# Tuning a nanobody against 1,4-dihydroxy-2-naphthoyl-CoA hydrolase

Target, 1,4-dihydroxy-2-naphthoyl-CoA hydrolase from Cyanophyceae: MNTYNRRIYLSDTDAAGVVYFASLLSICHEAYETSLQAAAIDFKTLVSPGNLALPIVHAEIDFFRPLFCGDDIIIKLSCVELKDTEFIIIYQVSVSLSPEICVAKAQTKHVCINLNTRQRNPLSDSLVKWLCTIESSKEN

Starting nanobody, numbered sequentially along the chain: QVQLVESGGGLVQVGGSLRLSCVVSGSVPSTNIMGWYRQAPGKRREMVADIFQTGRAEYAGSVKGRFTISRDNAKKTSYLQMNNVKPEDTGVYYCRLNSRESYWGQGTQVTVSS

Predicted complex (target, then binder):
């Protein structure tokens, strides 16, 4: 499954009670991390002893409607580009009460590198399986 | 446009062997998983085997030890060697290419007779 359910808390909002942009990016990253964990991919094991990193080299977010404290949101993940050493994740954010309406859209570009050489490293089989699994979770 | 064509299906006796082939043509995504799935009448499509570009394979429990999946990356082809077939192996076998999305073949019928 490539969906993440989350409540907006007061600490996620700015002085006007609207979700702050950096908070929503952080929540998208929670969704990404939760999806990895569900696929039995441990971020700490990647680094040590795996000696790999998955740095984000680009991030962007568009807001279409405000989100407020107390809103329940759904974040749907998909993979837009899957290459030998890199991938792009799209985050589509909606409110649970109106899941057909996209209220924000984010994306992050990830690259796989070897921590010793700092050179690009091919994605592992488990990462490729995960990325292909989030692609196949479209609803009919 | 990506196209998948299965071949090698047919009638096989219980305990026999059959080899399925799937050729992928078109603009194939560079990072992918090839696989074989099957569907018996009235049942949902189920995974049989997947194979990564590295050659590492994964199998459904019901076929482990009897079926072997392989791939030839240069020929854009996957193979499913079916040994010691059982009546429950009867169904339509579909080739799958999985990357950002799934591409499916039209299927090839495998019928296991006593």

All structures and binding outcomes here are in silico predictions, reflecting a model's assessment of the interface rather than any measurement.

## Candidate 1: F52W, T54N and E58L

The starting nanobody served as the first baseline, the best design so far. In its CDR2, F52 packed against target D125 and K129, T54 hydrogen-bonded to D125, and E58 formed a salt bridge with K129.

The F52W, T54N, E58L variant was predicted to lose affinity and was set aside. It could not be placed reliably on the target. Leucine cannot form a salt bridge, but any of the three mutations might have been responsible.

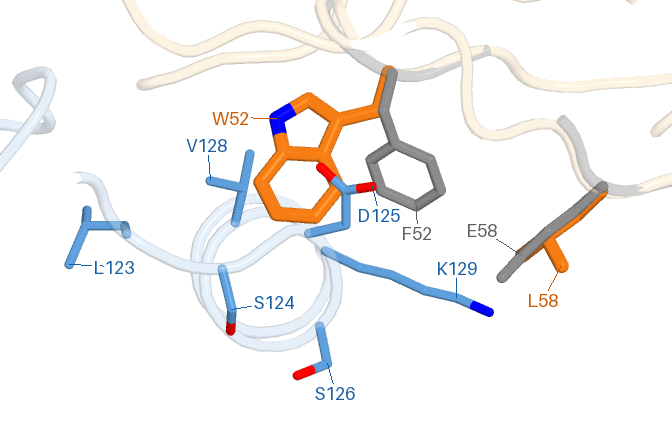
F52W and E58L overlaid on the baseline pose near target D125 and K129, with old side chains gray, new ones orange and target residues blue. These views use one predicted model apiece and draw its polar contacts as dashes; the text goes by what most predictions agree on, which may be fewer bonds.

## Candidate 2: S30Y, F52T and N98F

Binder S30 in CDR1 grazed target L82, K83 and D84. F52 lay against target D125 and K129, and N98 in CDR3 against C132.

With the baseline as reference, the mutant was predicted to bind worse. Its binding mode was uncertain, so the effect of removing one aromatic ring could not be separated from that of adding two elsewhere.

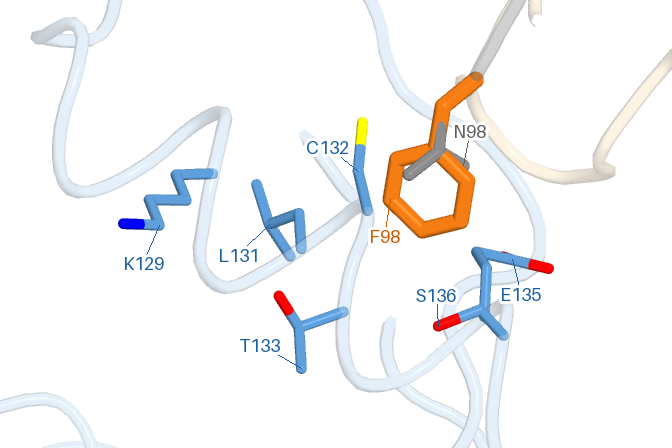
N98F overlaid on the baseline pose, with target K129, C132 and T133.

## Candidate 3: T31R

Binder T31 in CDR1 packed against target L82 and V128. It hydrogen-bonded to the backbone of K83 and D84, and also to the D84 side chain.

The computed outcome was positive for binding, and T31R entered the baseline. Arginine packed against target L82, K83, D84 and V128 and hydrogen-bonded to the backbone of D84 and L123. Its length probably let it keep the nonpolar contacts while reaching a more distant backbone partner.

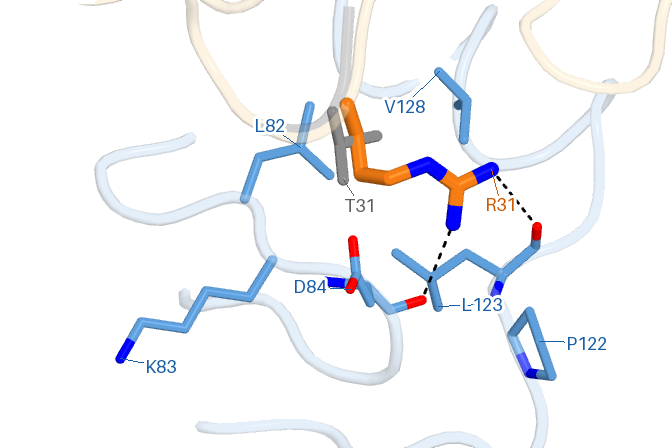
T31R beside target L82, K83, D84, L123 and V128.

## Candidate 4: R100L

Binder R100 in CDR3 rested against V80 and L82 in a strand of the target.

The predicted consequence of R100L for complex formation was a large gain, and the mutation was carried forward. Leucine covered target C79, V80, E81 and L82 and also touched E135. Much of this patch is nonpolar, so a branched hydrocarbon probably suited it better than a flexible, charged side chain that is costly to shield from water.

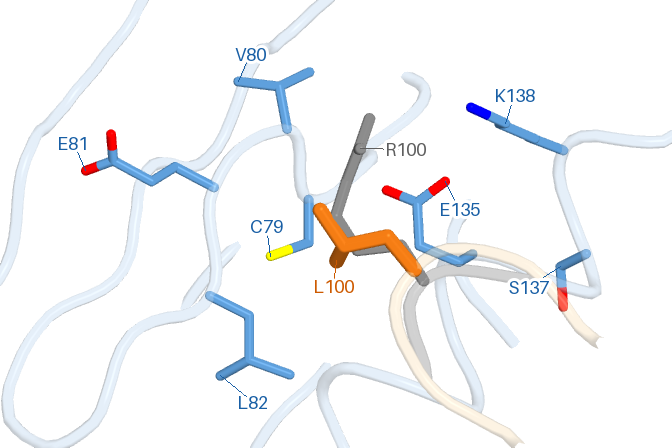
R100L with target C79, V80, E81, L82 and E135.

## Candidate 5: E58L, S99R and L100W

Binder E58 paired with target K129, S99 brushed L82 and C132, and L100 lay along C79 to L82 and against E135.

Swapping in all three mutations gave a far weaker predicted binder, and the baseline stood. No dependable pose emerged. The missing salt bridge and crowding by two large CDR3 side chains were both plausible causes.

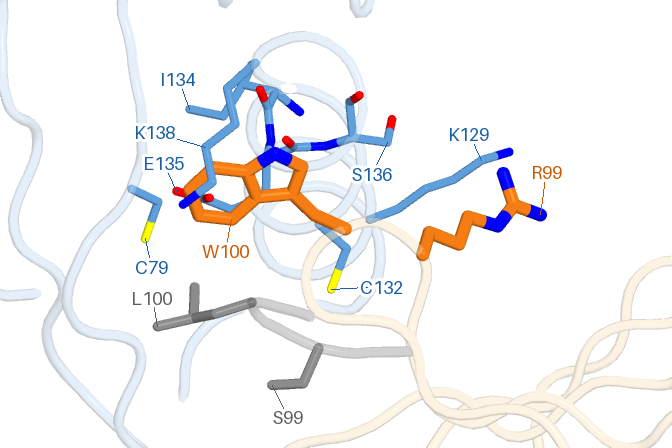
L100W and S99R overlaid on the baseline pose near target C79, C132 and E135.

## Candidate 6: E58Y

The contact made by binder E58 was its salt bridge to K129, on a target helix.

E58Y greatly weakened predicted binding and was discarded. The model no longer settled on a binding mode. Tyrosine is bulkier than glutamate and uncharged, so this single mutation suggested that target K129 needed its acidic partner, though steric strain may also have contributed.

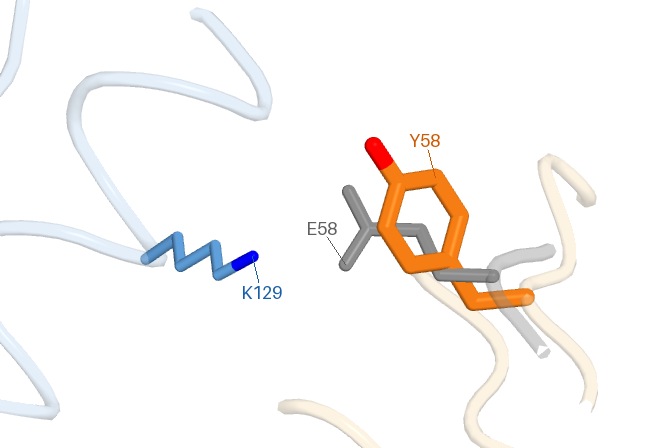
E58Y beside target K129.

## Candidate 7: F52S

The ring of binder F52 lay against target D125 and K129, about one helical turn apart.

The F52S variant was predicted to lose much of its affinity and was not kept. Serine hydrogen-bonded to target D125 and still packed against it, but lost contact with K129. Binder D50 gained a salt bridge to that lysine. The new polar contacts apparently could not replace a ring covering the lysine's hydrocarbon chain.

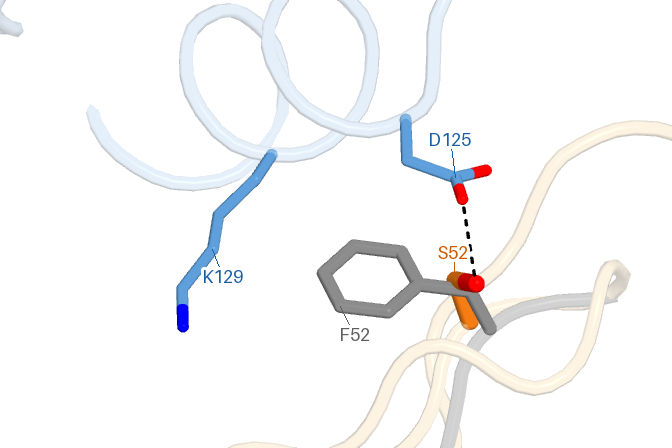
F52S with target D125 and K129.

## Candidate 8: S30D, R31V and N98L

Binder S30 only skimmed target L82 to D84, and N98 made slight contact with C132. In this baseline, R31 packed against target L82, K83, D84, L123 and V128, hydrogen-bonded to the backbone of D84 and L123, and formed a salt bridge with D84.

Relative to the baseline, the triple mutant was predicted to bind better, and all three mutations were carried forward. The pose shifted. V31 packed against target L82, K83 and V128, L98 packed against C132, and D30 made no lasting contact. Improved nonpolar fit may have outweighed the loss of arginine's polar bonds, but no mutation could be credited individually.

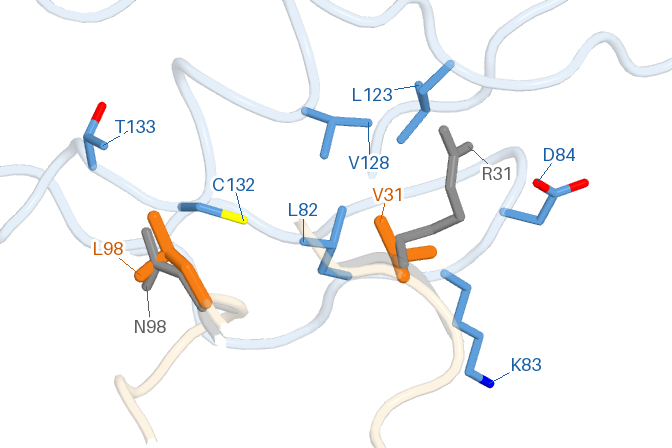
R31V and N98L with target L82, K83, V128 and C132.

## Candidate 9: V31Y, I33Q and F52G

Binder V31 touched target L82, K83 and V128. I33, also in CDR1, packed against V128 and K129, and F52 against D125 and K129.

Computed against the baseline, the outcome was strongly negative for binding, and the candidate was dropped. Its position on the target was unresolved. Three packing residues had changed together, and the loss of F52's ring alone might have sufficed, judging from F52S.

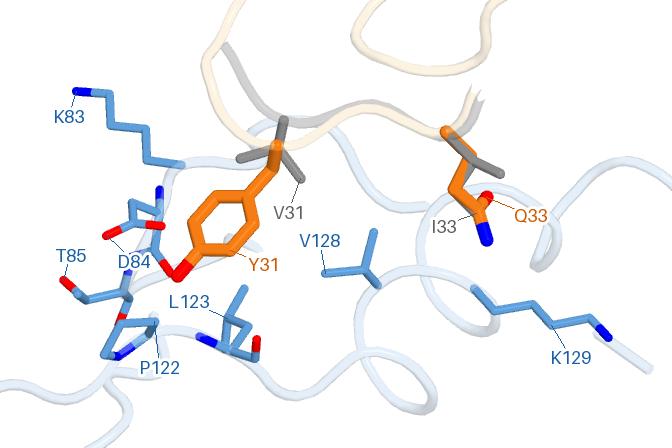
V31Y and I33Q overlaid on the baseline pose near target K83, V128 and K129.

## Candidate 10: V31N, E58I and L100G

Binder V31 sat against target L82, K83 and V128, E58 paired with K129, and L100 covered C79 to L82.

The predicted effect on complex formation was a large loss, leaving the baseline in place. No reliable pose was found. The mutations removed two hydrophobic side chains and a charge, probably weakening several parts of the interface at once.

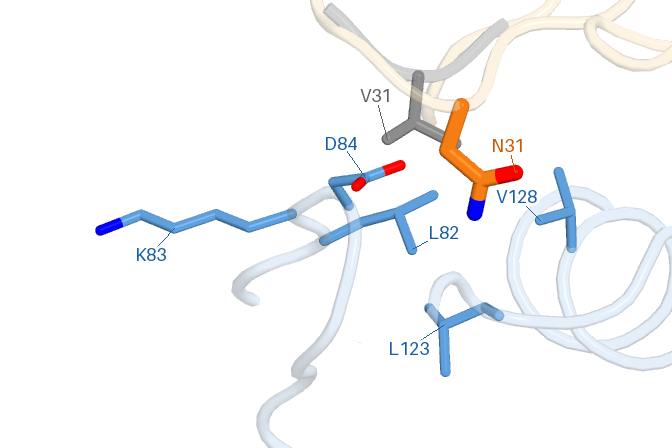
V31N overlaid on the baseline pose, with target L82, K83 and V128.

## Candidate 11: V31P

Binder V31 packed where L82 and K83 of the target strand met V128 of the helix.

With V31P swapped in, the nanobody ended up a weaker predicted binder, so valine stayed. Proline touched the same target residues, and the contacts therefore did not explain the result. Its constrained backbone may have suited CDR1 less well.

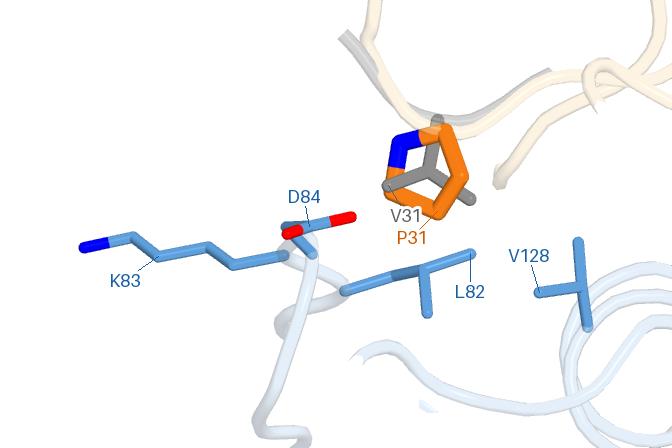
V31P beside target L82, K83 and V128.

## Candidate 12: T54N

Binder T54 both hydrogen-bonded to target D125 and packed against it.

T54N weakened predicted binding and was not adopted. Asparagine retained the hydrogen bond but lost the packing. Threonine's compact, branched shape probably supplied a close fit that a hydrogen bond alone could not match.

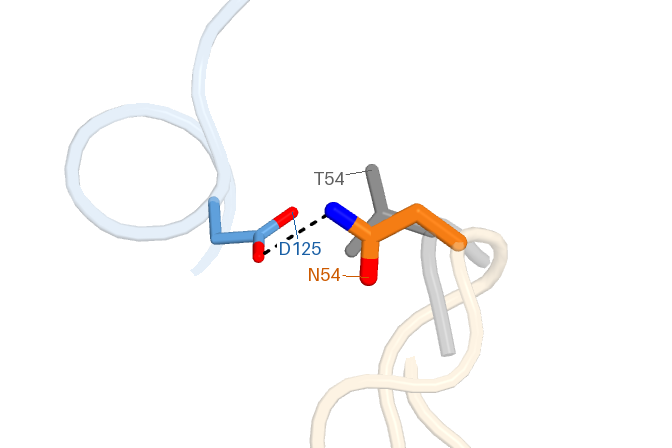
T54N with target D125.

## Candidate 13: F52R

Binder F52 presented an uncharged face to the oppositely charged target residues D125 and K129.

The F52R variant was predicted to suffer a large drop in affinity and was rejected. It had no well-defined pose. Arginine could in principle pair with D125, but it would also bring positive charge near K129. As with serine, loss of the ring's packing was a likely cost.

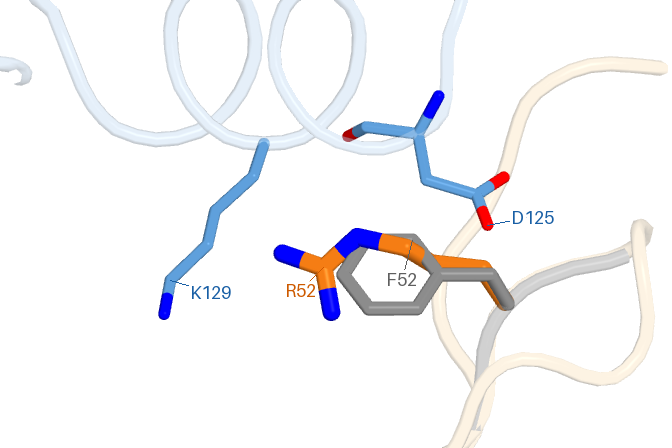
F52R overlaid on the baseline pose beside target D125 and K129.

## Candidate 14: L100G

Binder L100 lay along the target strand, touching C79, V80, E81 and L82.

Compared with the baseline, the L100G mutant was predicted to bind far worse, and leucine was retained. The model could not place it with confidence. Glycine removes the whole side chain and loosens the backbone, so CDR3 had probably lost an anchor.

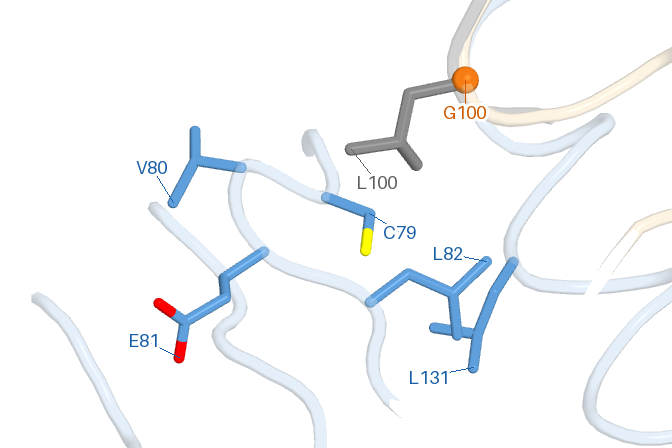
L100G overlaid on the baseline pose, with target C79 to L82 and L131.

## Candidate 15: L100N

Binder L100 offered a branched, nonpolar side chain to target C79 through L82.

The computed result for L100N was negative for binding, and the baseline was unchanged. Asparagine only grazed target C79 and E135. Because it is roughly leucine-shaped but polar, the result suggested that the site favored hydrophobic character, in keeping with leucine's advantage over arginine and glycine.

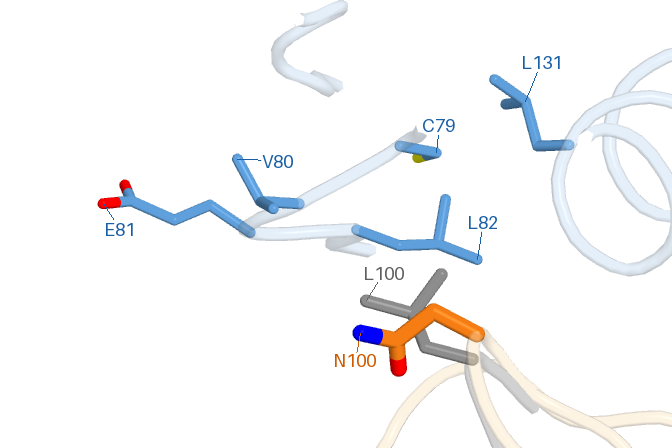
L100N beside target C79 to L82 and L131.

## Candidate 16: F52W, L98F and L100S

Binder F52 packed against target D125 and K129, L98 against C132, and L100 against C79 to L82.

For complex formation, the prediction was a large loss, and none of the mutations was kept. The binding mode was indeterminate. A small polar residue at position 100 was a likely cause, so the candidate said little about either larger aromatic residue.

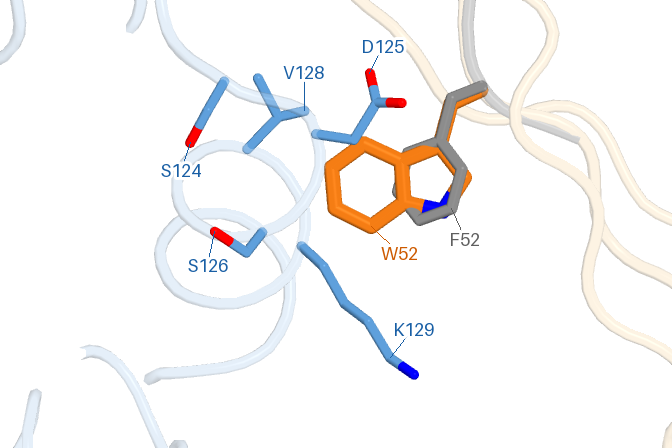
F52W overlaid on the baseline pose near target D125, V128 and K129.

## Candidate 17: R56N

Binder R56 in CDR2 formed a salt bridge with target D125.

Swapping in R56N gave a nanobody predicted to bind about as well as the baseline, which kept its arginine. Asparagine hydrogen-bonded to target D125. A neutral polar partner apparently sufficed here, perhaps because water weakened the original charge pair.

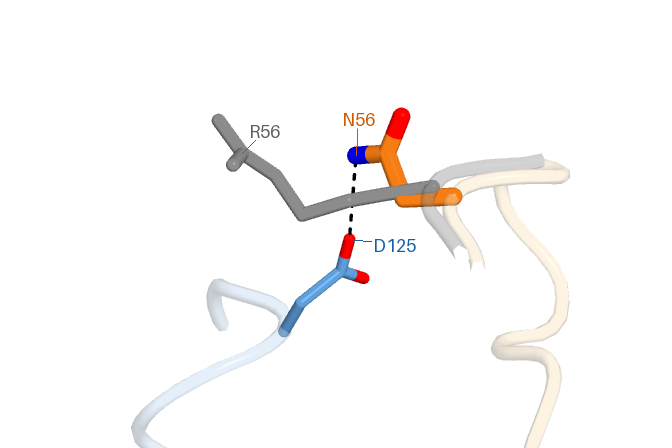
R56N with target D125.

## Candidate 18: V31L, R56K and E58D

Binder V31 packed against target L82, K83 and V128, while R56 and E58 formed salt bridges with D125 and K129, respectively.

Together, the mutations greatly weakened predicted binding and were not carried forward. L31 kept target L82 and K83 but lost V128, as did the unchanged binder I33. K56 made only marginal contact with target D125, and D58 had no persistent partner. Each mutation preserved chemical class, so length and shape probably mattered, although their separate effects were unknown.

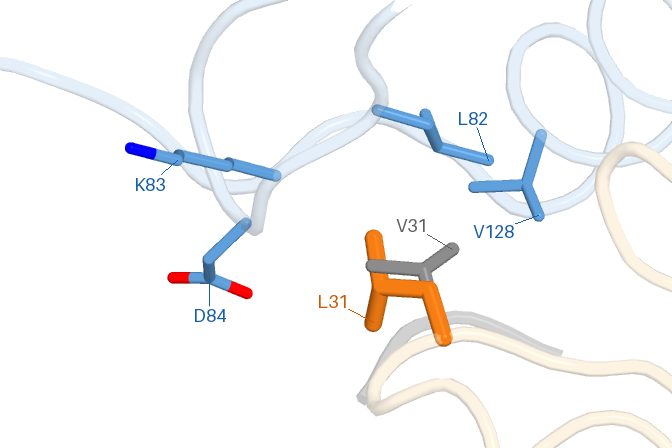
V31L beside target L82, K83, D84 and V128.

## What the predictions favored

The best design was candidate 8, which differed from the starting nanobody by S30D, T31V, N98L and R100L. It had a confidently modelled interface and was predicted to bind far better than the start.

Final sequence: QVQLVESGGGLVQVGGSLRLSCVVSGSVPDVNIMGWYRQAPGKRREMVADIFQTGRAEYAGSVKGRFTISRDNAKKTSYLQMNNVKPEDTGVYYCRLLSLESYWGQGTQVTVSS

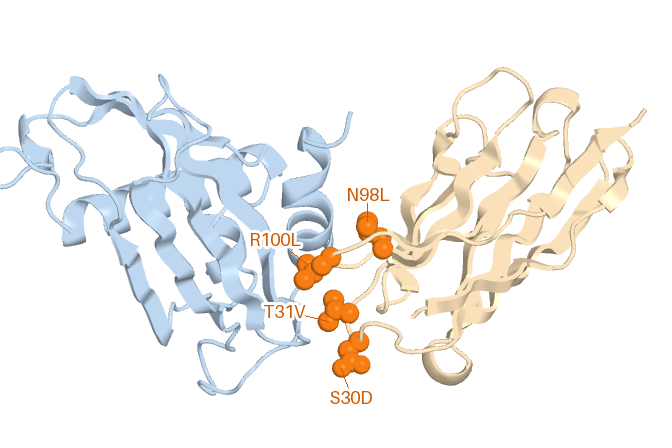
The final complex, with the target pale blue, the binder pale orange and side chains that differ from the start shown as orange spheres.

Along the target strand from C79 to L82, the predictions favored a medium-sized hydrophobic side chain at binder position 100, where leucine outperformed arginine, asparagine and glycine. Binder V31, I33 and L98 extended the nonpolar contact across target L82, K83, V128, K129 and C132. Their individual contributions were less certain, and position 31 also accommodated arginine.

At target D125 and K129, the predictions favored phenylalanine at binder position 52, threonine at 54 for both hydrogen bonding and packing, and glutamate at 58 to reach the lysine. Position 56 accepted either arginine or asparagine as a partner for D125.

The changes to avoid were polar residues or glycine at 100, serine or arginine at 52, proline at 31, asparagine at 54 and tyrosine at 58. Overall, the modelled target favored close hydrophobic packing across its strand and helix, supported by well-placed polar partners for D125 and K129.